User: My target is a minor capsid protein from Vagococcus, or possibly one domain of it: MSGVRIKIQTTGMKDKIKNAGKIAQEAVSVQIAVDSNEYIPKEFGALEASVFADSNFSRGQIIWGVHYAVFVYYGLHMRLRTDKNRNASHLWFEVAKTQKMGDWMRLVSNVYKKEL
The starting minibinder, 73 residues long, is: SEEEEEILKEAKSILSVLKKSKLFKKKKKKEDGDDEDDDLEELFKFILEHLKSLFENLWIYVDNDKELRKISQ

Structure prediction before any mutation:
């Protein structure tokens, strides 16, 4: 074999990418929870708090874990299907996604750029 | 979709940073037979697949028993 030879070490790069991904997963998951909570109606403080108690951010699991959460999210129980304009406080993740998806992607990309 | 285009854009940005990193610059000389010219394409596909997986791992739950949606769906 020749004395000096360098080839791309794809395993080492993949490991770096995976490590950055773990950091990014937790960071963006926390940010999604924080941003989504801005759209939760103020009278549902337990609902807001539940996302920090119930989530597994390092695994990308973002959980509003109170049992009534689905009814507030979709308005199924509290508003009839004729409640056309109030769903900003409903669908709080979808509203946040509409406003913040670009910021979340940049957050992820910045973690990779910092860790690589 | 627009989300897929954003993921593709960010994967290209990450690849650009990797091309300038010390990990990539370990390459001094290419020897025939062991190194292929499309290593960059393979690395790009890995970055893209990893980014897609990261967003596919995002699971939004509203209720303990319910799965609302993945961010990329």
């Amino acid at each position: 074999m020749s004395g000096v030879r360098i080839k791309i070490q794809t395993t080492g790069m993949k490991d770096k990418i995976k490590n950055a991904g773990k950091i990014a997963q937790e960071a963006v998951s926390v940010q999604i929870a924080v941003d989504s909570n801005e759209y939760i109606p103020k009278e549902f403080g337990a609902l807001e708090a539940s996302v920090f108690a119930d989530s597994n951010f390092s695994r990308g699991q973002i959980i509003w874990g109170v049992h009534y959460a689905v009814f507030v999210y979709y308005g199924l129980h509290m508003r009839l299907r004729t409640d056309k304009n109030r769903n900003a406080s409903h669908l709080w993740f979808e509203v946040a996604k509409t406003q913040k998806m670009g910021d979340w992607m940049r957050l992820v990309s910045n973690v990779y750029k910092k860790e690589l | 979709s627009e989300e897929e285009e954003e993921i593709l854009k960010e994967a290209k940005s990450i690849l650009s940073v990797l091309k300038k990193s010390k990990l990539f610059k370990k390459k001094k000389k290419k020897e025939d037979g062991d190194d292929e010219d499309d290593d960059l394409e393979e690395l790009f596909k890995f970055i893209l697949e990893h980014l897609k997986s990261l967003f596919e791992n995002l699971w939004i739950y509203v209720d303990n028993d319910k799965e609302l949606r993945k961010i990329s769906q």
Where does it sit?

Expert: The structures and binding effects described here are inferred by computation, not measured. The binder's first helix lies along target Met105, Ser109, Tyr112 and Lys113. Its second and third helices cover target Met13 and Ile17, with the third continuing to Val108. Binder residues 59 to 63 pair through their backbone with the target strand running from Gly60 to Trp64.

Each design makes swaps in the parent sequence, meaning the best one so far.

User: What does F24L do?

Expert: F24L is predicted to be neutral. In the binder's second helix, Phe24 rests against target Ile8 and Met13, while the smaller leucine reaches only Ile8. Binder Leu18 shifts from target Ile17 to Met13, which may compensate. The parent sequence stays as it is.

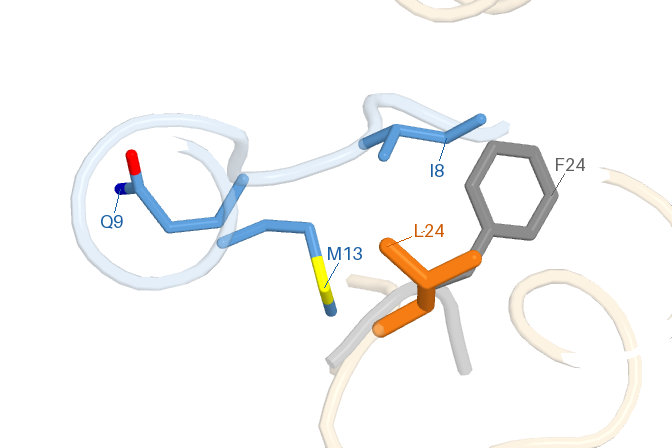
F24L beside target Ile8, Gln9 and Met13, with the old side chain gray, the new one orange and target residues blue. Dashes in these pictures mark polar contacts in a single prediction; the text counts only contacts that most of the models share.

User: And S13D?

Expert: S13D is expected to help, and this design becomes the parent sequence. Ser13, in the binder's first helix, hydrogen-bonds to target Lys113, whereas aspartate has no stable partner. A negative charge near that lysine could be favorable, but the contacts themselves don't explain the gain.

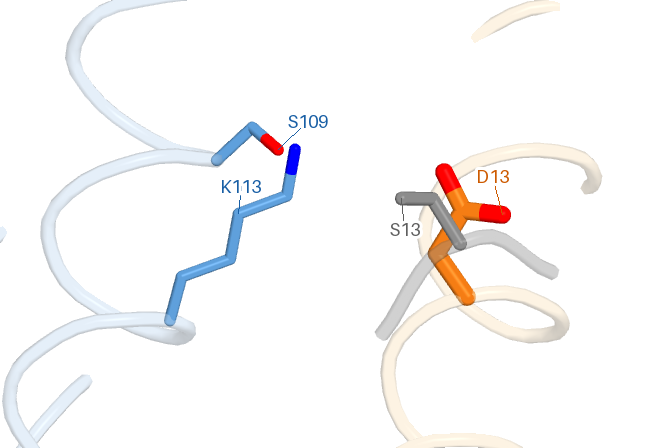
S13D with target Ser109 and Lys113.

User: How does L23S+Y61F fare?

Expert: L23S+Y61F is expected to make little difference and is not kept. Serine in the second helix only grazes target Met13 and Lys16, which binder Leu23 leans against. On the binder's strand, phenylalanine loses tyrosine's contact with target Gln61 but still meets Ile63 and pairs with Ile62 and Trp64. That pairing uses backbone atoms, so it needs no side-chain hydroxyl.

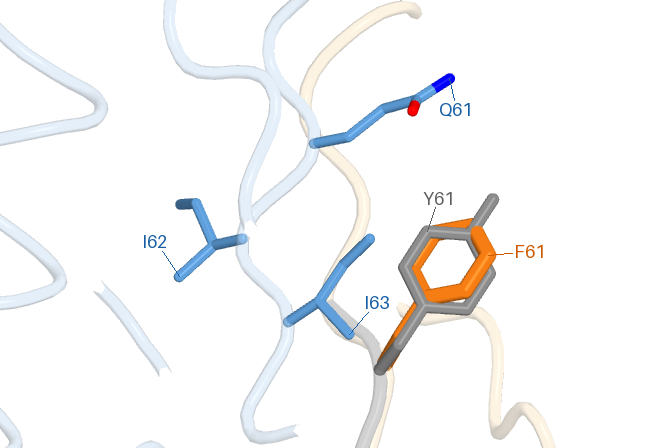
Y61F alongside target Gln61, Ile62 and Ile63.

User: What about L43S+F55R?

Expert: L43S+F55R is predicted to weaken binding greatly and is dropped. In the parent sequence, third-helix residue Leu43 touches target Met13, and binder Phe55 covers target Met105 and Val108. The new design cannot be placed reliably. Putting a small polar group and a charge against these greasy patches is a plausible cause, though neither swap can be singled out.

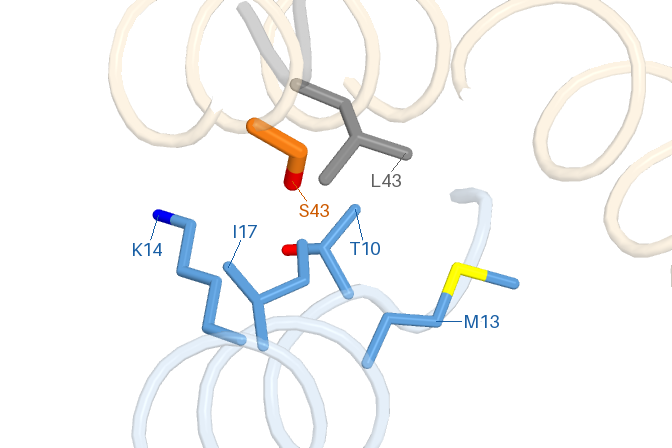
L43S superimposed on the parent sequence's pose, with target Thr10, Met13, Lys14 and Ile17.

User: What happens with E36L+L40Y+H50L?

Expert: This trio in the third helix is disfavored by the calculation and set aside. Binder positions 36 and 40 touch target Ile8 before and after. Binder His50 hydrogen-bonds to target Tyr112 and the backbone of Ile17, while leucine keeps only a nonpolar contact with Ile17. Losing those bonds may be the cost, but the swap is not tested alone.

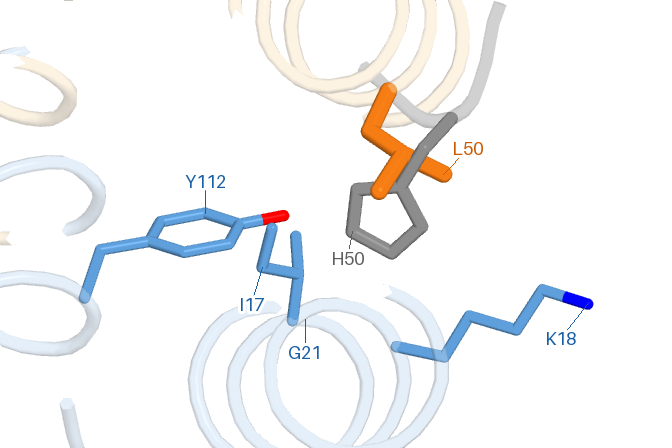
H50L among target Ile17, Lys18, Gly21 and Tyr112.

User: And E10Q+W59N+V62I?

Expert: E10Q+W59N+V62I is predicted to strengthen binding, and all three swaps enter the parent sequence. In the first helix, Gln10 keeps glutamate's hydrogen bond to target Ser109 and adds one to the backbone of Met105; an amide can donate hydrogen bonds where a carboxylate cannot. On the binder's strand, Asn59 preserves the backbone pairing, and Ile62 meets target Ala69, Val70 and Tyr73 as valine does, though not Trp92. Binder Leu54 and Asn57 also gain hydrogen bonds to target Gln25. The credit belongs to the set.

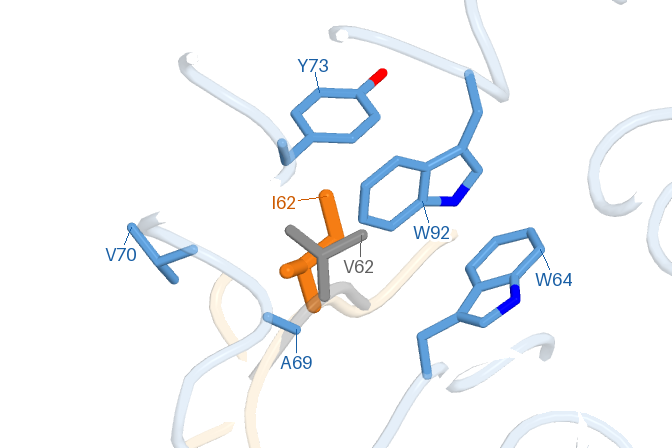
V62I with target Trp64, Ala69, Val70, Tyr73 and Trp92.

User: What does Q10S do?

Expert: Q10S is expected to hurt, so binder Gln10 stays. Serine still hydrogen-bonds to target Ser109 but loses both the packing against Met105 and the bond to its backbone. This suggests that the position benefits from a side chain long enough to reach both residues.

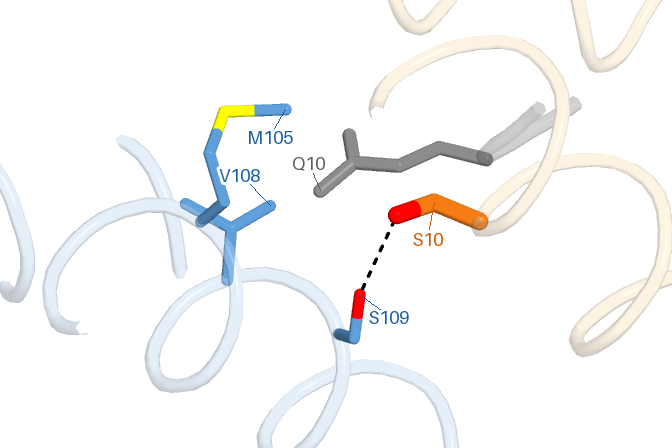
Q10S facing target Met105, Val108 and Ser109.

User: How about E3K+K27Q?

Expert: The calculation is indifferent to E3K+K27Q, which is not carried forward. Reversing the charge at binder position 3 removes a salt bridge to target Lys97, while position 27 merely brushes the region around target Ile6 with either side chain. The bridge appears dispensable, although a new contact between binder Ser72 and target Phe93 could offset its loss.

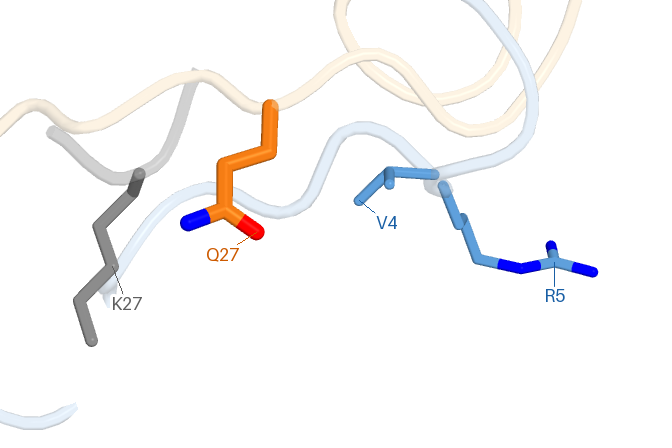
K27Q near target Val4 and Arg5, with the old binder overlaid on the new pose.

User: And G33E?

Expert: G33E is predicted to leave binding about the same, and glycine stays. At the start of the binder's third helix, neither residue makes a lasting contact with the target.

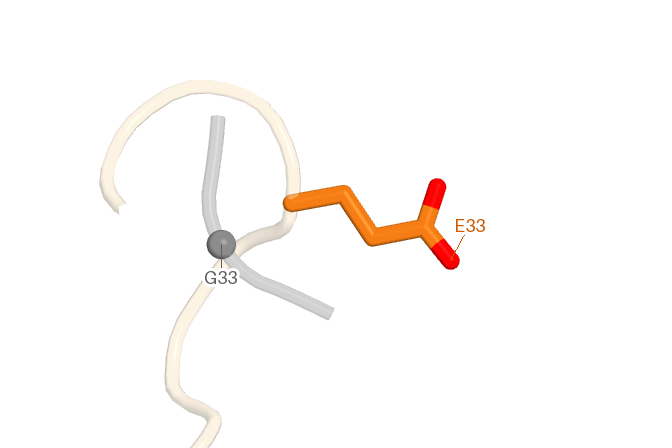
G33E, with no target residue near enough to draw.

User: What comes of E6R+F24W?

Expert: E6R+F24W is expected neither to help nor to hurt, and is not adopted. Binder Arg6 lies against target Met105 as glutamate does. Binder Trp24 reaches target Ile8 as well as Met13, while the salt bridge from binder Glu3 to target Lys97 disappears. With leucine also tolerated earlier, position 24 seems to accept hydrophobic residues of quite different sizes.

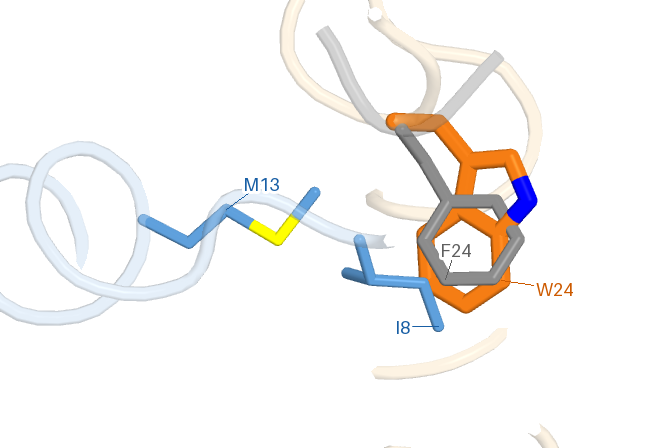
F24W next to target Ile8 and Met13.

User: What does D35E do?

Expert: D35E is predicted to be neutral, so the parent sequence is unchanged. Asp35, in the binder's third helix, has no regular partner here, and the longer glutamate forms a salt bridge with target Arg5. Exposed charge pairs often gain little over their interactions with water, which may apply here.

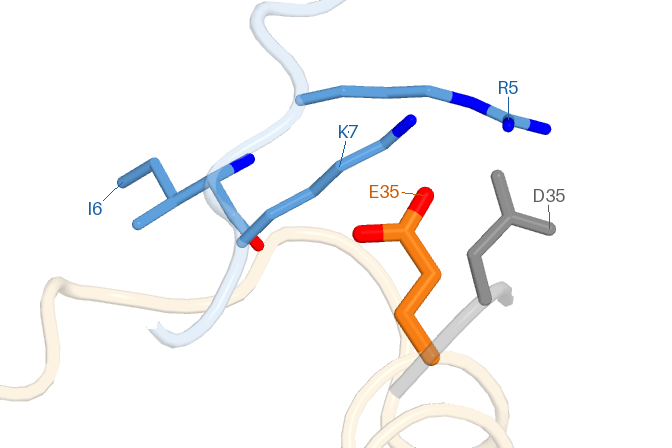
D35E with target Arg5, Ile6 and Lys7.

User: And L58T+N64K?

Expert: L58T+N64K is neither favored nor disfavored by the calculation, and is left out. In the loop before the binder's strand, Leu58 nestles against target Val28, Ser29 and Ile32. Threonine trades that for a hydrogen bond to target Gln25, which loses its bonds to binder Leu54 and Asn57. Position 64 has no persistent contact either way. New packing elsewhere, including binder Ile62 against target Trp92, may balance the losses.

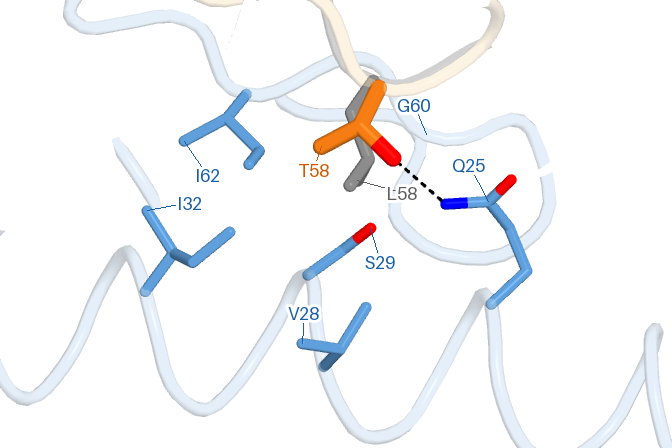
L58T amid target Gln25, Val28, Ser29 and Ile32.

User: How does H50I+N59Y+I60W fare?

Expert: H50I+N59Y+I60W is predicted to be strongly deleterious and is discarded. No trustworthy placement emerges, so only the old contacts offer clues. Isoleucine cannot make the side-chain hydrogen bonds of binder His50, and tryptophan may be too bulky where binder Ile60 fits against target Ile62, Trp64 and Phe93. Position 59 pairs through its backbone as either tryptophan or asparagine, making it a less likely culprit, but the effects cannot be separated.

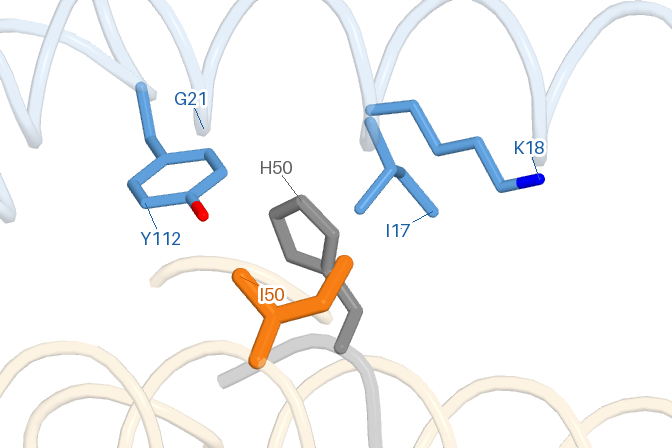
H50I with target Ile17, Lys18, Gly21 and Tyr112.

User: What about K27R?

Expert: No real change is expected from K27R, and lysine is retained. Both residues only skim the stretch around target Ile6. Glutamine behaves similarly, so this second-helix position seems to contribute little.

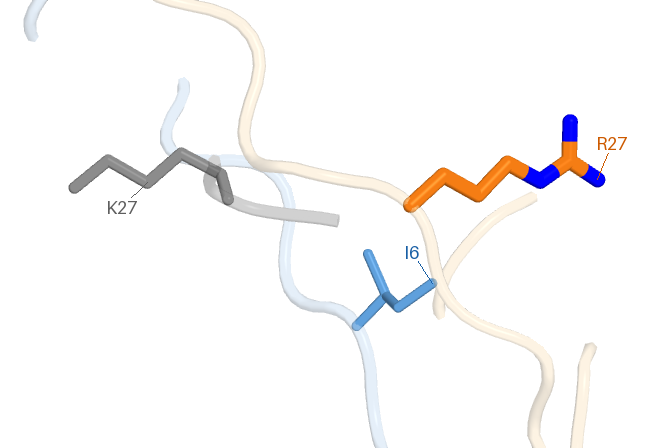
K27R near target Ile6, with the old binder overlaid on the new pose.

User: And F46Y+L58H+S72Q?

Expert: F46Y+L58H+S72Q is expected to hurt a great deal and is rejected. In the third helix, Tyr46 keeps phenylalanine's contacts with target Lys14 and Ile17 but loses Lys18. Binder His58 keeps leucine's neighbors, hydrogen-bonds to target Ser29 and presses on Gln25, whose bonds to binder Leu54 and Asn57 vanish. Position 72 stays unengaged. Those Gln25 bonds also vanish in the neutral L58T+N64K design, so they are an incomplete explanation. Burying polar groups at 46 or 58 might be costly, but the contacts don't account for so large a drop.

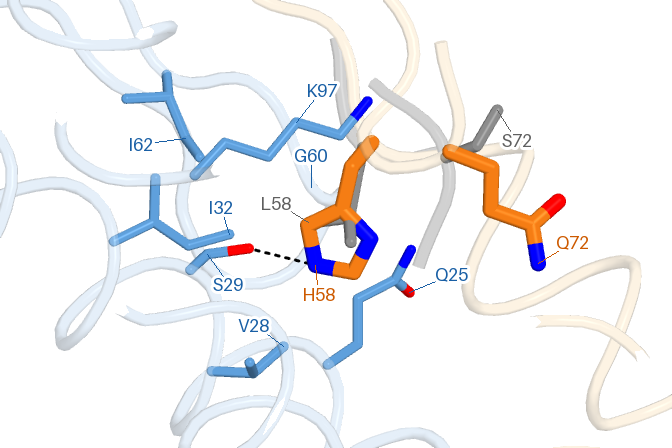
L58H and S72Q with target Gln25, Val28, Ser29, Ile32 and Lys97.

User: What does D39M+I71F do?

Expert: D39M+I71F is favored by the calculation and becomes the parent sequence. In the third helix, Met39 settles against target Thr10, which aspartate hardly reaches. Near the binder's end, Ile71 touches target Phe93, whereas Phe71 lies against target Ile32, Met101 and Trp104 and makes a backbone hydrogen bond to Lys97. Both swaps plausibly bury more nonpolar surface, and their shares are unknown.

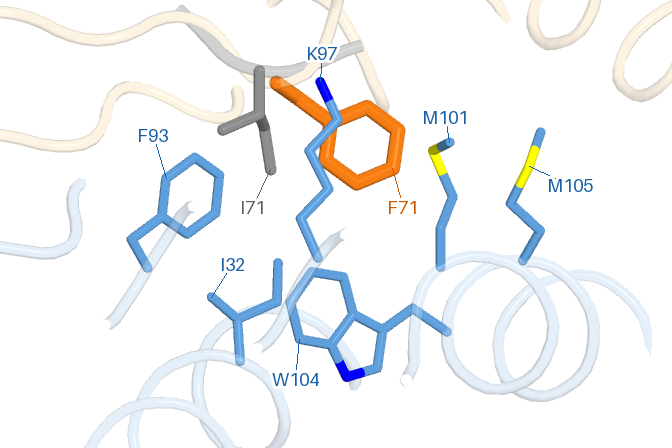
I71F among target Ile32, Phe93, Lys97, Met101 and Trp104.

User: What does D35E do in this parent sequence?

Expert: D35E is again predicted to be neutral and is not kept. Binder Asp35 now forms a salt bridge with target Arg5 already, and glutamate preserves it. A new hydrogen bond from binder Lys27 to the backbone of target Gln9 brings no evident benefit.

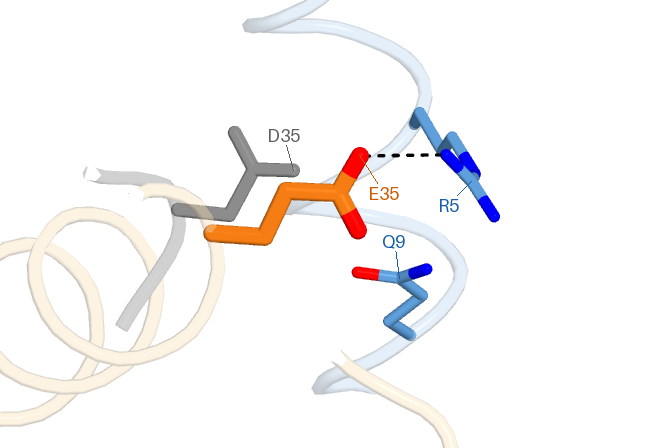
D35E with target Arg5 and Gln9.

User: Which design is best overall?

Expert: The one carrying E10Q+S13D+D39M+W59N+V62I+I71F, which the calculation strongly favors over the start and places with confidence: SEEEEEILKQAKDILSVLKKSKLFKKKKKKEDGDDEDDMLEELFKFILEHLKSLFENLNIYIDNDKELRKFSQ

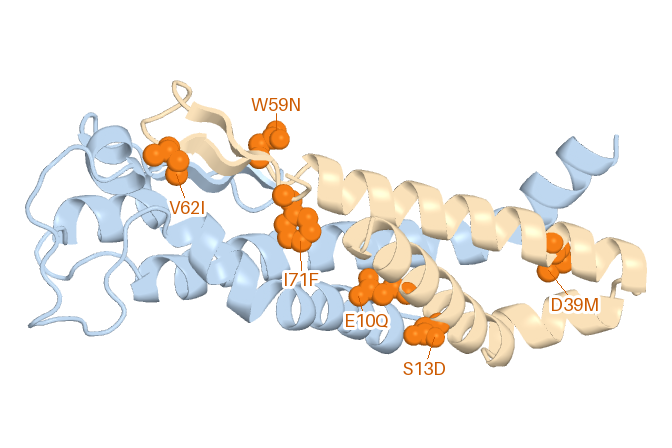
The whole final complex, with the target pale blue, the binder pale orange and side chains that differ from the start as orange spheres.

User: What does this target want from a binder?

Expert: The predictions favor broad hydrophobic coverage beside a paired strand. Binder Leu43, Phe46 and Ile47 cover the patch around target Met13 and Ile17, while binder Ile7, Ile14, Leu51, Leu54 and Phe55 line target Met105, Val108 and Tyr112. Binder residues 59 to 63 supply backbone pairing, with branched nonpolar side chains at 60 and 62.

At binder position 10, glutamine is preferred to serine, and at 13 aspartate is preferred to serine; each comparison rests on a single swap. Methionine at 39 and phenylalanine at 71, the latter reaching target Met101 and Trp104, are favored as a pair.

The predictions disfavor combinations that put polar or charged residues at 43 and 55, replace His50 with an aliphatic residue, enlarge Ile60, or bring Tyr46 and His58 together. These warnings all come from grouped swaps, and His50 has no steady contact in the final model, so its role is uncertain. Positions 24, 27, 33 and 35 tolerate the swaps tried, and adding a salt bridge at the edge of the site brings no predicted gain.